# Reading a minibinder interface on Helicobacter FliJ

A phenylalanine stands where a glycine-containing loop turns into a helix, with a second phenylalanine one turn along. It is the landmark of our site on FliJ, a flagellar protein from Helicobacter. What does such a surface ask of an 82-residue minibinder? Every structure and verdict here comes from computation, and none from measurement.

Target sequence: MKTKFDQLINAQKRKLDMCEMQIVRHNNEIAALQSQISALIDQISKMQIPKGGSFDVFLQANARKRVLVSDIDSHQARISAHKAEISKLEALYRTLYLEYEKLKHIQEKERENIIKAFKKRESKELDEIAILLHKKERA

Starting binder: SNVRESKEFQELFEKVSKKMSEIKEKLKDKDPEKMFEINLILDDGLLEYGELFEKLEDASLEEKKEEAEKLVEEYKKKAEAV

In silico complex, binder last:
């Protein structure tokens, strides 16, 4: 049987799941950007300026290298932005988790009280039956 | 510009470039994990060489050589400080 608290708990759990999914998406983007940065660093490390080459050859090679360095800087900025979003989502997750735990505690307390009341009523019924059976035996 | 086309400019650039390469090799053995930054710093030194030589257009060859040596030492220290 579903109760009012079951619906609230499930809604809160869906909010937690959505928040986790957004964090996973940001971490996946960070990992992809880090891989691209590693590839760019490797590409730059393999760029050689010929020994004995002219200053103009150096200028052209260095300009190409600096374009790739600019790409690295851009990716690092995007990683920082994703990390900032994750920090916001982690704070939200903690708030949602505390509310979820509160709802579960209230529900467990309510279930305990329902069980106690049922057991108390059952015990009273069994006592009444025993009294009636005792009276019948004396008759 | 006319300065960058001169044989004097190119010959001195080749010497500066060779010294920068020697610094790269020595630091590569000591601090391989820092070489990305070190390479960029030493490449900045080579860019500054072009500007320095233009500013010193009227200077003697000996003055240009002295200033190029100072430039190499300056960037060597920057690279070592990484």
């Amino acid at each position: 049987m579903k109760t009012k608290f079951d619906q609230l708990i499930n809604a809160q759990k869906r909010k937690l799941d959505m928040c986790e999914m957004q964090i996973v998406r940001h971490n996946n983007e960070i990992a992809a950007l880090q891989s691209q940065i590693s590839a760019l660093i490797d590409q730059i490390s393999k760029m050689q300026i010929p020994k004995g080459g002219s200053f103009d050859v150096f200028l052209q090679a260095n300009a190409r290298k600096r374009v790739l360095v600019s790409d690295i800087d851009s990716h690092q900025a995007r990683i920082s932005a994703h990390k900032a979003e994750i920090s916001k989502l982690e704070a939200l997750y903690r708030t949602l988790y505390l509310e979820y735990e509160k709802l579960k505690h209230i529900q467990e307390k309510e279930r305990e009280n329902i069980i106690k009341a049922f057991k108390k009523r059952e015990s009273k019924e069994l006592d009444e039956i025993a009294i009636l059976l005792h009276k019948k035996e004396r008759a | 510009s006319n300065v960058r086309e001169s044989k004097e400019f190119q010959e001195l650039f080749e010497k500066v470039s060779k010294k920068m390469s020697e610094i790269k090799e020595k630091l590569k053995d000591k601090d391989p994990e820092k070489m990305f930054e070190i390479n960029l710093i030493l490449d900045d030194g080579l860019l500054e060489y072009g500007e320095l030589f233009e500013k010193l257009e009227d200077a003697s060859l000996e003055e240009k050589k002295e200033e190029a040596e100072k430039l190499v030492e300056e960037y060597k220290k920057k690279a070592e400080a990484v």

At the outset, binder Arg4, Phe9, Phe13 and Tyr49 surround that landmark, target Phe55. Binder Phe13, Asp43, Leu46 and Leu47 meet its neighbour, target Phe58. Mutations always refer to the binder, and each round is compared with the working design, the best so far.

## Round 1

What happens with D29N in a loop, plus L40Y and L47D in helix 2?

Result: Predicted affinity is lower. Binder Leu40 lay against target Arg66 and Val69, and binder Leu47 against target Phe58, while Asp29 had no regular partner. The variant cannot be placed reliably. A charge beside an aromatic ring may be costly, but the mutations are not tested separately.

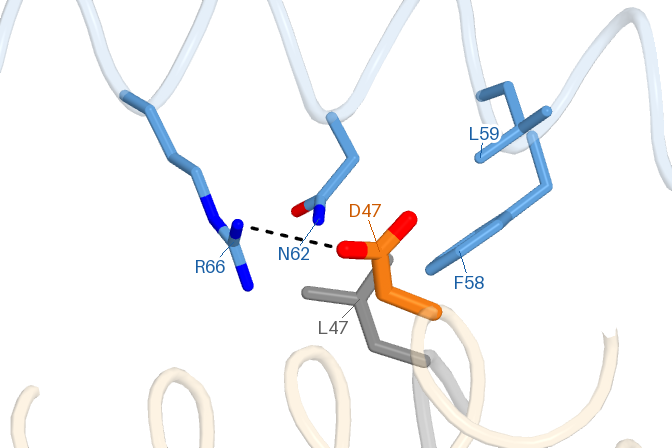
L47D near target Phe58, Leu59, Asn62 and Arg66, with the old side chain gray, the new one orange and the target's residues blue. Each close-up shows one of several predicted models, with close polar atoms joined by dashes; a bond that most other predictions lack is treated as absent in the text.

## Round 2

How does the binder respond to F13I in helix 1, with L40D and L46I in helix 2?

Result: The predicted effect is strongly negative. Binder Phe13 touched target Ser54, Phe55 and Phe58, and binder Leu46 shared that last ring. No dependable complex emerges. Plausibly, isoleucines fit the rings poorly, or aspartate is a poor neighbour for target Val69.

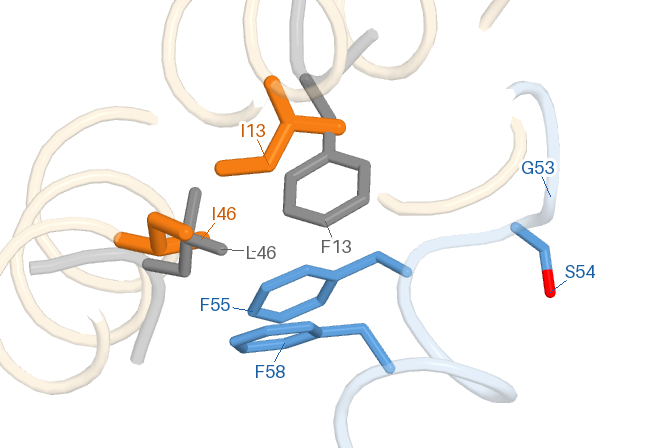
F13I and L46I beside target Ser54, Phe55 and Phe58.

## Round 3

Suppose three side chains grow, through F13Y, D44W and G50M. What follows?

Result: Predicted affinity is much lower. Binder Asp44 formed a salt bridge with target Arg66, which tryptophan cannot do, and binder Gly50 only grazed target Phe55. Crowding is also possible, though the variant's position is too uncertain to tell.

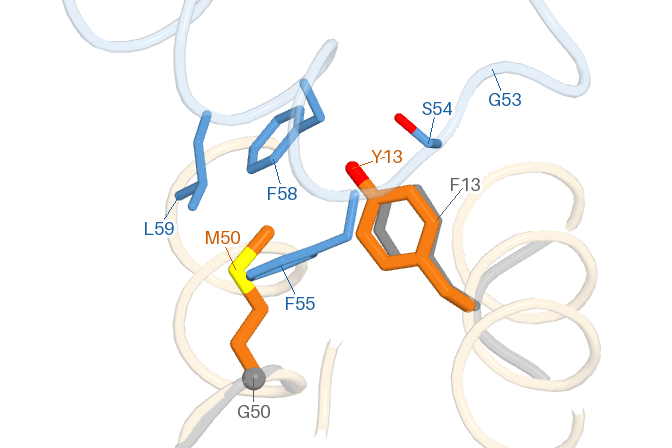
F13Y and G50M, overlaid on the earlier pose, near target Phe55, Phe58 and Leu59.

## Round 4

What about three aromatic residues on helix 2: D43Y, D44W and L46Y?

Result: The set is predicted to be severely damaging. Binder Asp43 and Asp44 paired with target Lys65 and Arg66, respectively. Removing both acids may leave those positive charges uncompensated, but there is no trustworthy arrangement to inspect.

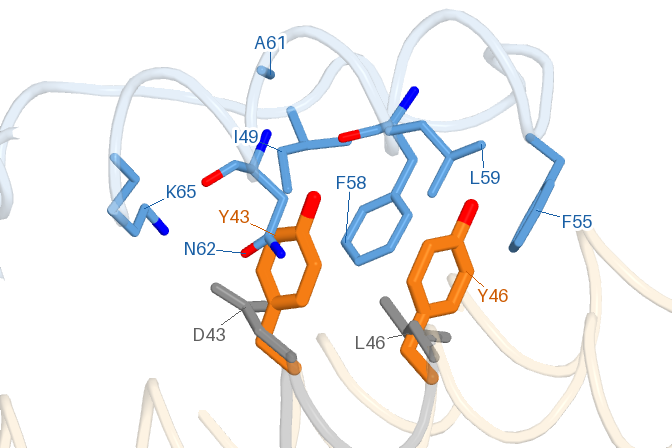
D43Y and L46Y, overlaid on the earlier pose, near target Ile49, Phe58, Asn62 and Lys65.

## Round 5

Staying on helix 2, what do you expect from F36K, D43R and L46M?

Result: Predicted affinity is far lower. Binder Phe36 rested on target Ile41, Ile44 and Ile72, a hydrophobic patch that offers a charge little. Arginine at binder position 43 could also repel target Lys65. Both ideas are inferences, since the new complex is unresolved.

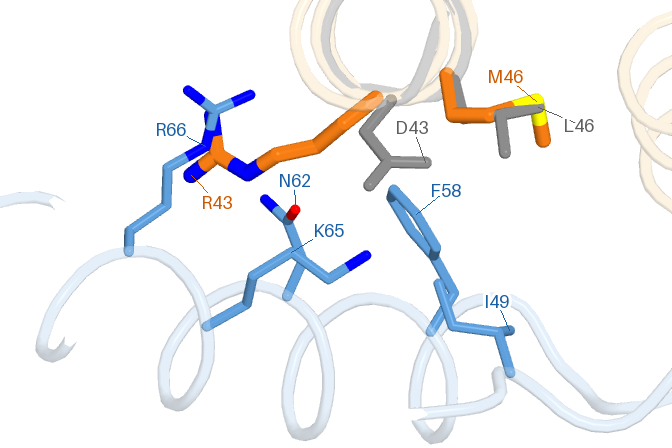
D43R and L46M, overlaid on the earlier pose, near target Phe58, Asn62 and Lys65.

## Round 6

What does a single mutation in helix 1, Q10D, do?

Result: It is predicted to be tolerated, with essentially no change. Binder Gln10 touched target Ser54 and hydrogen-bonded to the backbone of target Phe55. Aspartate keeps no lasting contact, suggesting that these interactions contribute little here. The mutation is not carried forward.

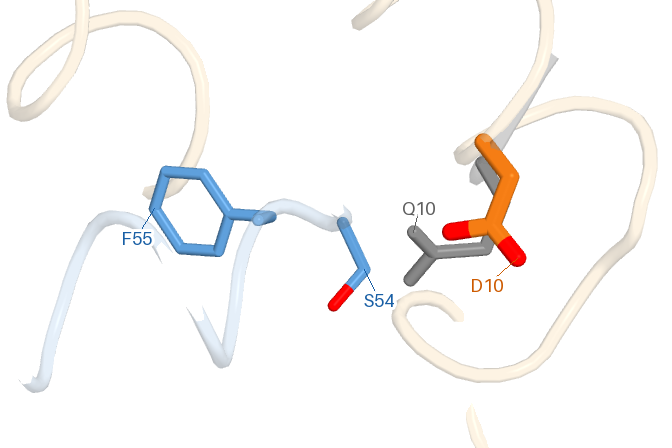
Q10D beside target Ser54 and Phe55.

## Round 7

How do the smaller side chains of F13D, F36L and L47A fare?

Result: Their predicted effect is sharply negative. The original residues covered the target's phenylalanine pair and isoleucine patch. Taking hydrophobic surface from both regions could explain the loss, although the variant's contacts cannot be assigned.

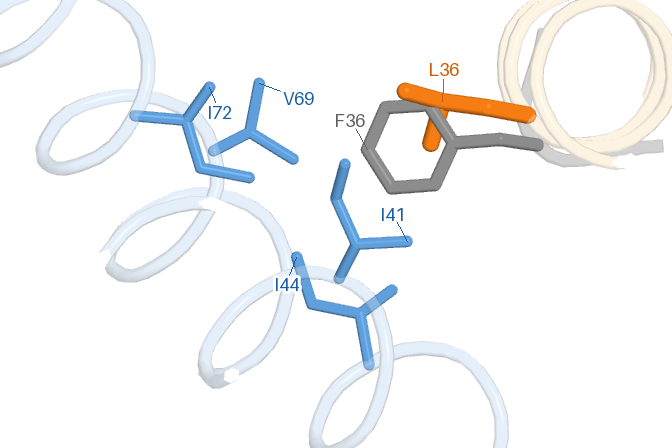
F36L, overlaid on the earlier pose, near target Ile41, Ile44, Val69 and Ile72.

## Round 8

And if the only mutation is F13L?

Result: Predicted affinity is lower. This time the loss belongs to one position, and the binder no longer settles convincingly on the target. Leucine is still hydrophobic, so the size and flat face of binder Phe13 probably matter against target Phe55 and Phe58.

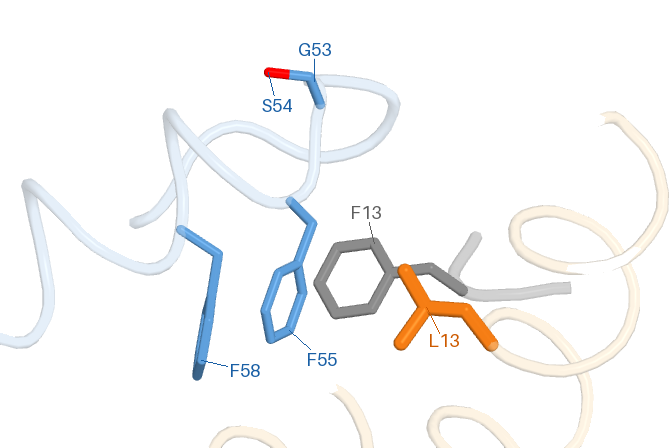
F13L beside target Gly53, Ser54, Phe55 and Phe58.

## Round 9

Where do F9Y and E14K in helix 1, joined by F36W, take us?

Result: Together they are predicted to be highly damaging. Binder Phe9 met target Phe55, and binder Glu14 lay against target Gly52. Tryptophan may be too bulky for the target's isoleucine patch, but without a reliable structure, the added hydroxyl and reversed charge remain suspects too.

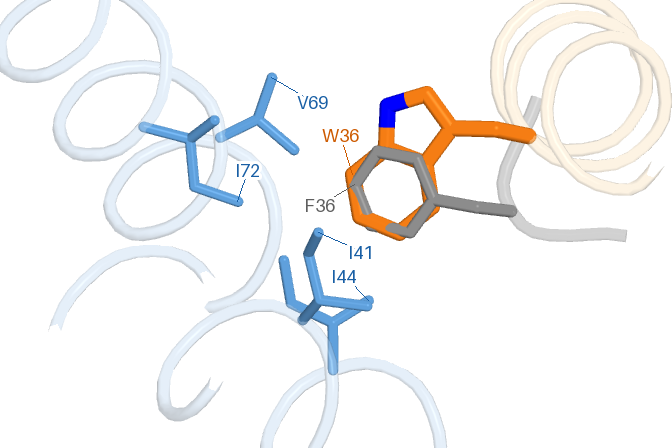
F36W near target Ile41, Ile44, Val69 and Ile72.

## Round 10

What would you guess for Q10W, L40Q and Y49L?

Result: Predicted affinity is much lower. The binder gives up a leucine against target Val69 and a ring against target Phe55, while adding bulk near target Ser54. Any of these could contribute, and the new geometry is uncertain. The starting binder remains the working design.

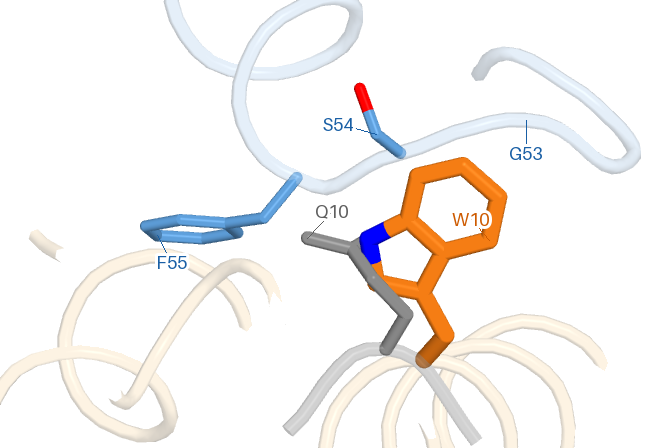
Q10W beside target Gly53, Ser54 and Phe55.

## Round 11

What comes of P32K, F36M and N39H, on successive turns of helix 2?

Result: Predicted affinity is higher, and all three mutations enter the working design. Binder Pro32 and Asn39 had no consistent partners. Now binder Lys32 forms a salt bridge with target Asp42, despite the like charge of target Lys46 nearby. Binder His39 lies against target Met47, Gln48 and Lys65, hydrogen-bonding to that lysine and to the Met47 backbone. Binder Met36 keeps target Ile41 and Ile44 but lets go of Ile72.

Helix 1 gains as well: binder Ser17 and Lys24 hydrogen-bond to the backbones of target Pro50 and Ser45, respectively, and binder Ser21 meets target Ile49. The benefit plausibly comes from this broader interface, though no single mutation can take the credit.

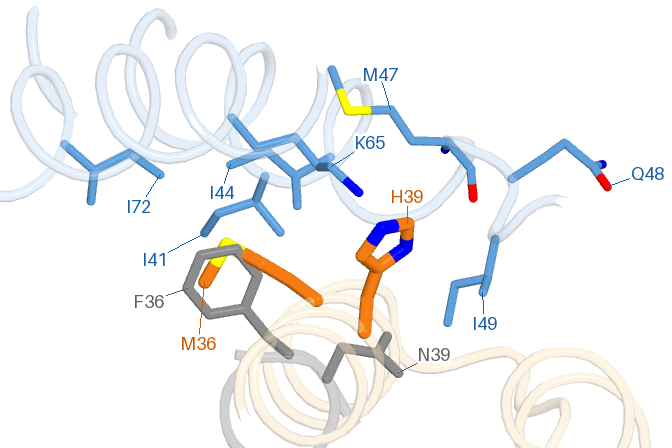
F36M and N39H among target Ile41, Ile44, Met47, Gln48 and Lys65.

## Round 12

What is the effect of removing one carbon with L47V?

Result: The predicted effect is negative. Valine still touches target Phe58, as leucine did. Over on helix 1, however, binder Gln10 and Glu14 lose their packing against target Ser54 and Gly52, and binder Ser17 loses its hydrogen bond to target Pro50. The shorter side chain may change how the whole binder sits.

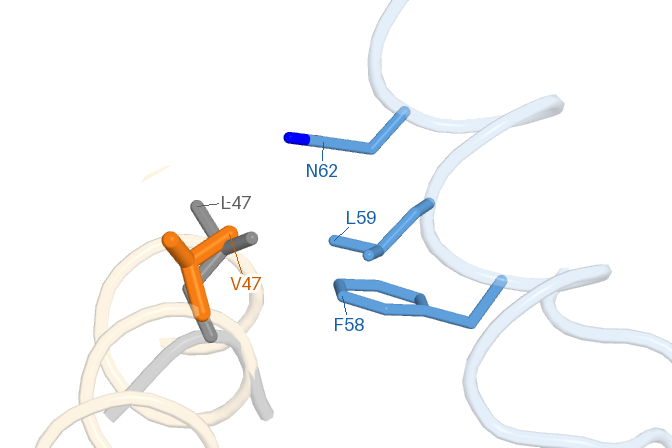
L47V beside target Phe58, Leu59 and Asn62.

## Round 13

What if another helix 2 leucine grows instead, through L40W?

Result: Predicted affinity is far lower. Binder Leu40 touched target Val69, and tryptophan also reaches target Lys65 and Arg66. Yet binder His39 loses its hydrogen bond to the target Met47 backbone. The large ring may disturb its neighbour, a reminder that touching more of the target need not mean fitting better.

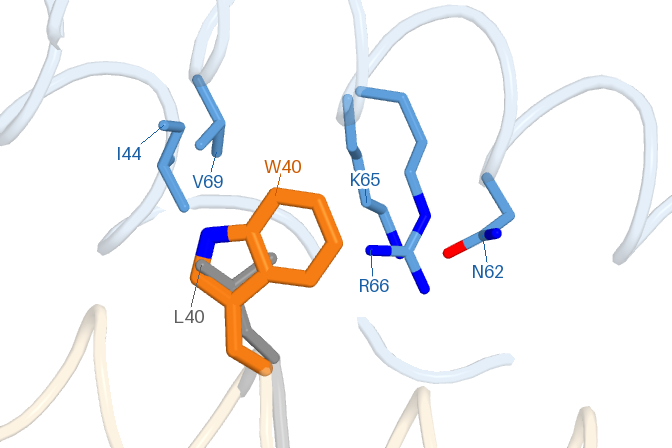
L40W near target Ile44, Lys65, Arg66 and Val69.

## Round 14

How about F13E and E14D together with H39I?

Result: This combination is predicted to be very damaging. Glutamate replaces the ring facing the target's phenylalanines, and isoleucine cannot make the side-chain hydrogen bonds of binder His39. Either could matter, but the prediction offers no firm placement to check.

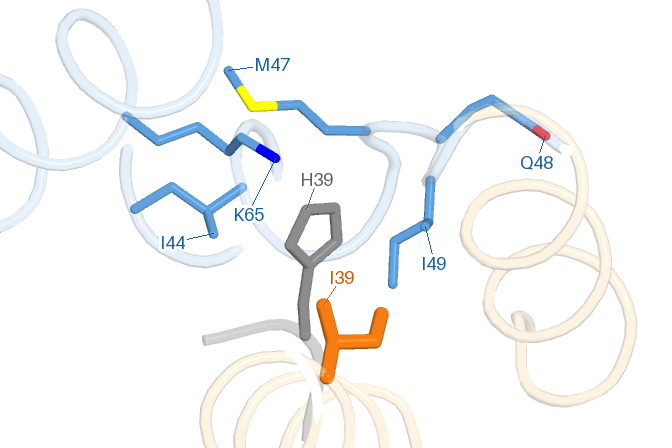
H39I, overlaid on the earlier pose, near target Met47, Gln48 and Lys65.

## Round 15

What do F9V and K18Y in helix 1 do alongside D43Y?

Result: Predicted affinity is about unchanged, and the working design stays as it is. Binder Tyr43 gives up aspartate's salt bridge but lies along target Phe58, Ala61, Asn62 and Lys65, hydrogen-bonding to the backbones of Phe58 and Asn62. Binder Tyr18 touches target Lys51, as lysine did.

Meanwhile, binder positions 4 and 9 lose target Phe55, and binder His39 loses its hydrogen bond to target Lys65. Binder Lys32 trades its salt bridge for contacts with target Ser38 and Ile41. Gains and losses seem to cancel.

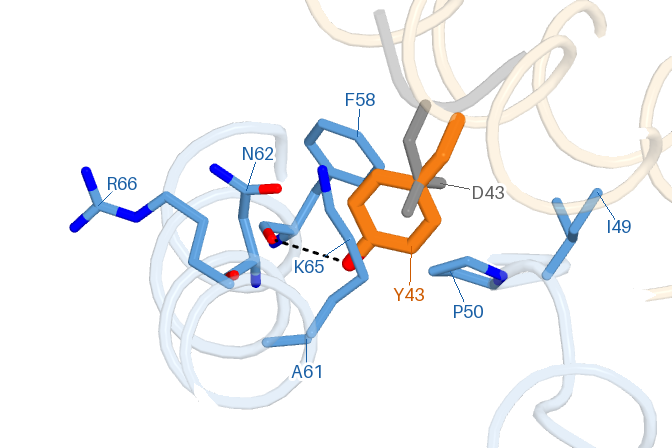
D43Y among target Phe58, Ala61, Asn62 and Lys65.

## Round 16

What happens when L47V returns with Q10F and F13Y?

Result: The predicted effect is negative. Binder Phe10 keeps target Ser54 but lacks glutamine's hydrogen bonds to the target backbone. Binder Tyr13 retains only target Phe55, losing Gly53, Ser54 and Phe58. Binder Val47 still meets target Phe58, while helix 1 loses contacts at target Ile49 and Pro50. Since L47V was unfavorable alone, the other mutations' share is unclear.

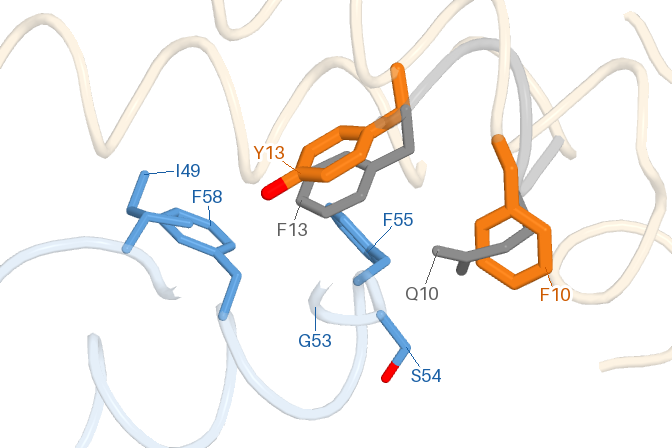
F13Y and Q10F beside target Gly53, Ser54, Phe55 and Phe58.

## Round 17

What should we expect from K65I, in the binder's helix 3?

Result: It is predicted to be advantageous and joins the working design. Neither lysine nor isoleucine at this binder position makes a lasting target contact, so direct contacts do not explain the gain. Elsewhere, binder Met36 reaches target Ser45, binder Leu40 meets target Ile44, and binder Asp43 hydrogen-bonds to target Asn62. Binder Glu14 leaves target Gly52, and binder His39 loses its bond to the target Met47 backbone, so that bond's loss alone is unlikely to explain round 13. An indirect adjustment of the helices is possible.

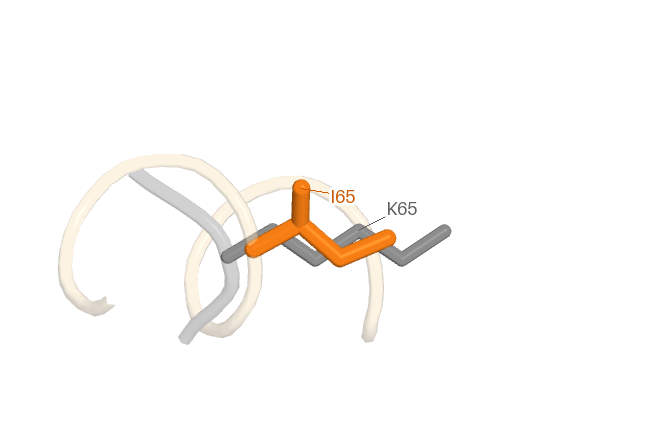
K65I on the binder, with no target residue close enough to draw.

## What does this target want from a binder?

The best design overall carries P32K, F36M, N39H and K65I. Its predicted affinity is far higher than the starting binder's, and its interface is modelled with confidence.

Final binder: SNVRESKEFQELFEKVSKKMSEIKEKLKDKDKEKMMEIHLILDDGLLEYGELFEKLEDASLEEKIEEAEKLVEEYKKKAEAV

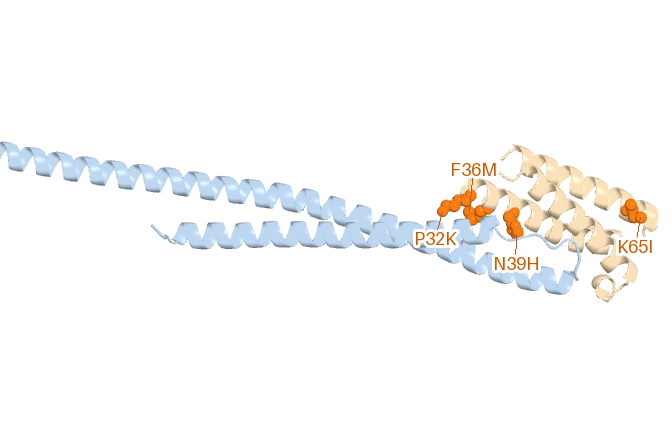
The whole final complex, with the target pale blue, the binder pale orange and the side chains changed from the start as orange spheres.

The predictions favor a hydrophobic cover for target Phe55 and Phe58, particularly phenylalanine at binder position 13 and leucine at 47, each supported by a single mutation. Binder Phe9 and Leu46 complete the cover, on weaker evidence. At position 40, facing target Ile44 and Val69, leucine is strongly preferred to tryptophan.

They also favor binder Lys32, Met36 and His39 as a group: a long polar side chain near target Ser38 and Asp42, a flexible hydrophobic one on target Ile41 and Ile44, and a hydrogen-bonding ring near target Met47 and Lys65. Binder Asp43 complements that same lysine, though tyrosine is tolerated in one combination. Binder position 10 accepts aspartate in the starting design, and isoleucine is favored at binder position 65, away from the interface.

The predictions argue against replacing binder Phe13, shortening Leu47 or putting a bulky ring at position 40. Combinations that place charges against the target's hydrophobic patches also fare consistently poorly.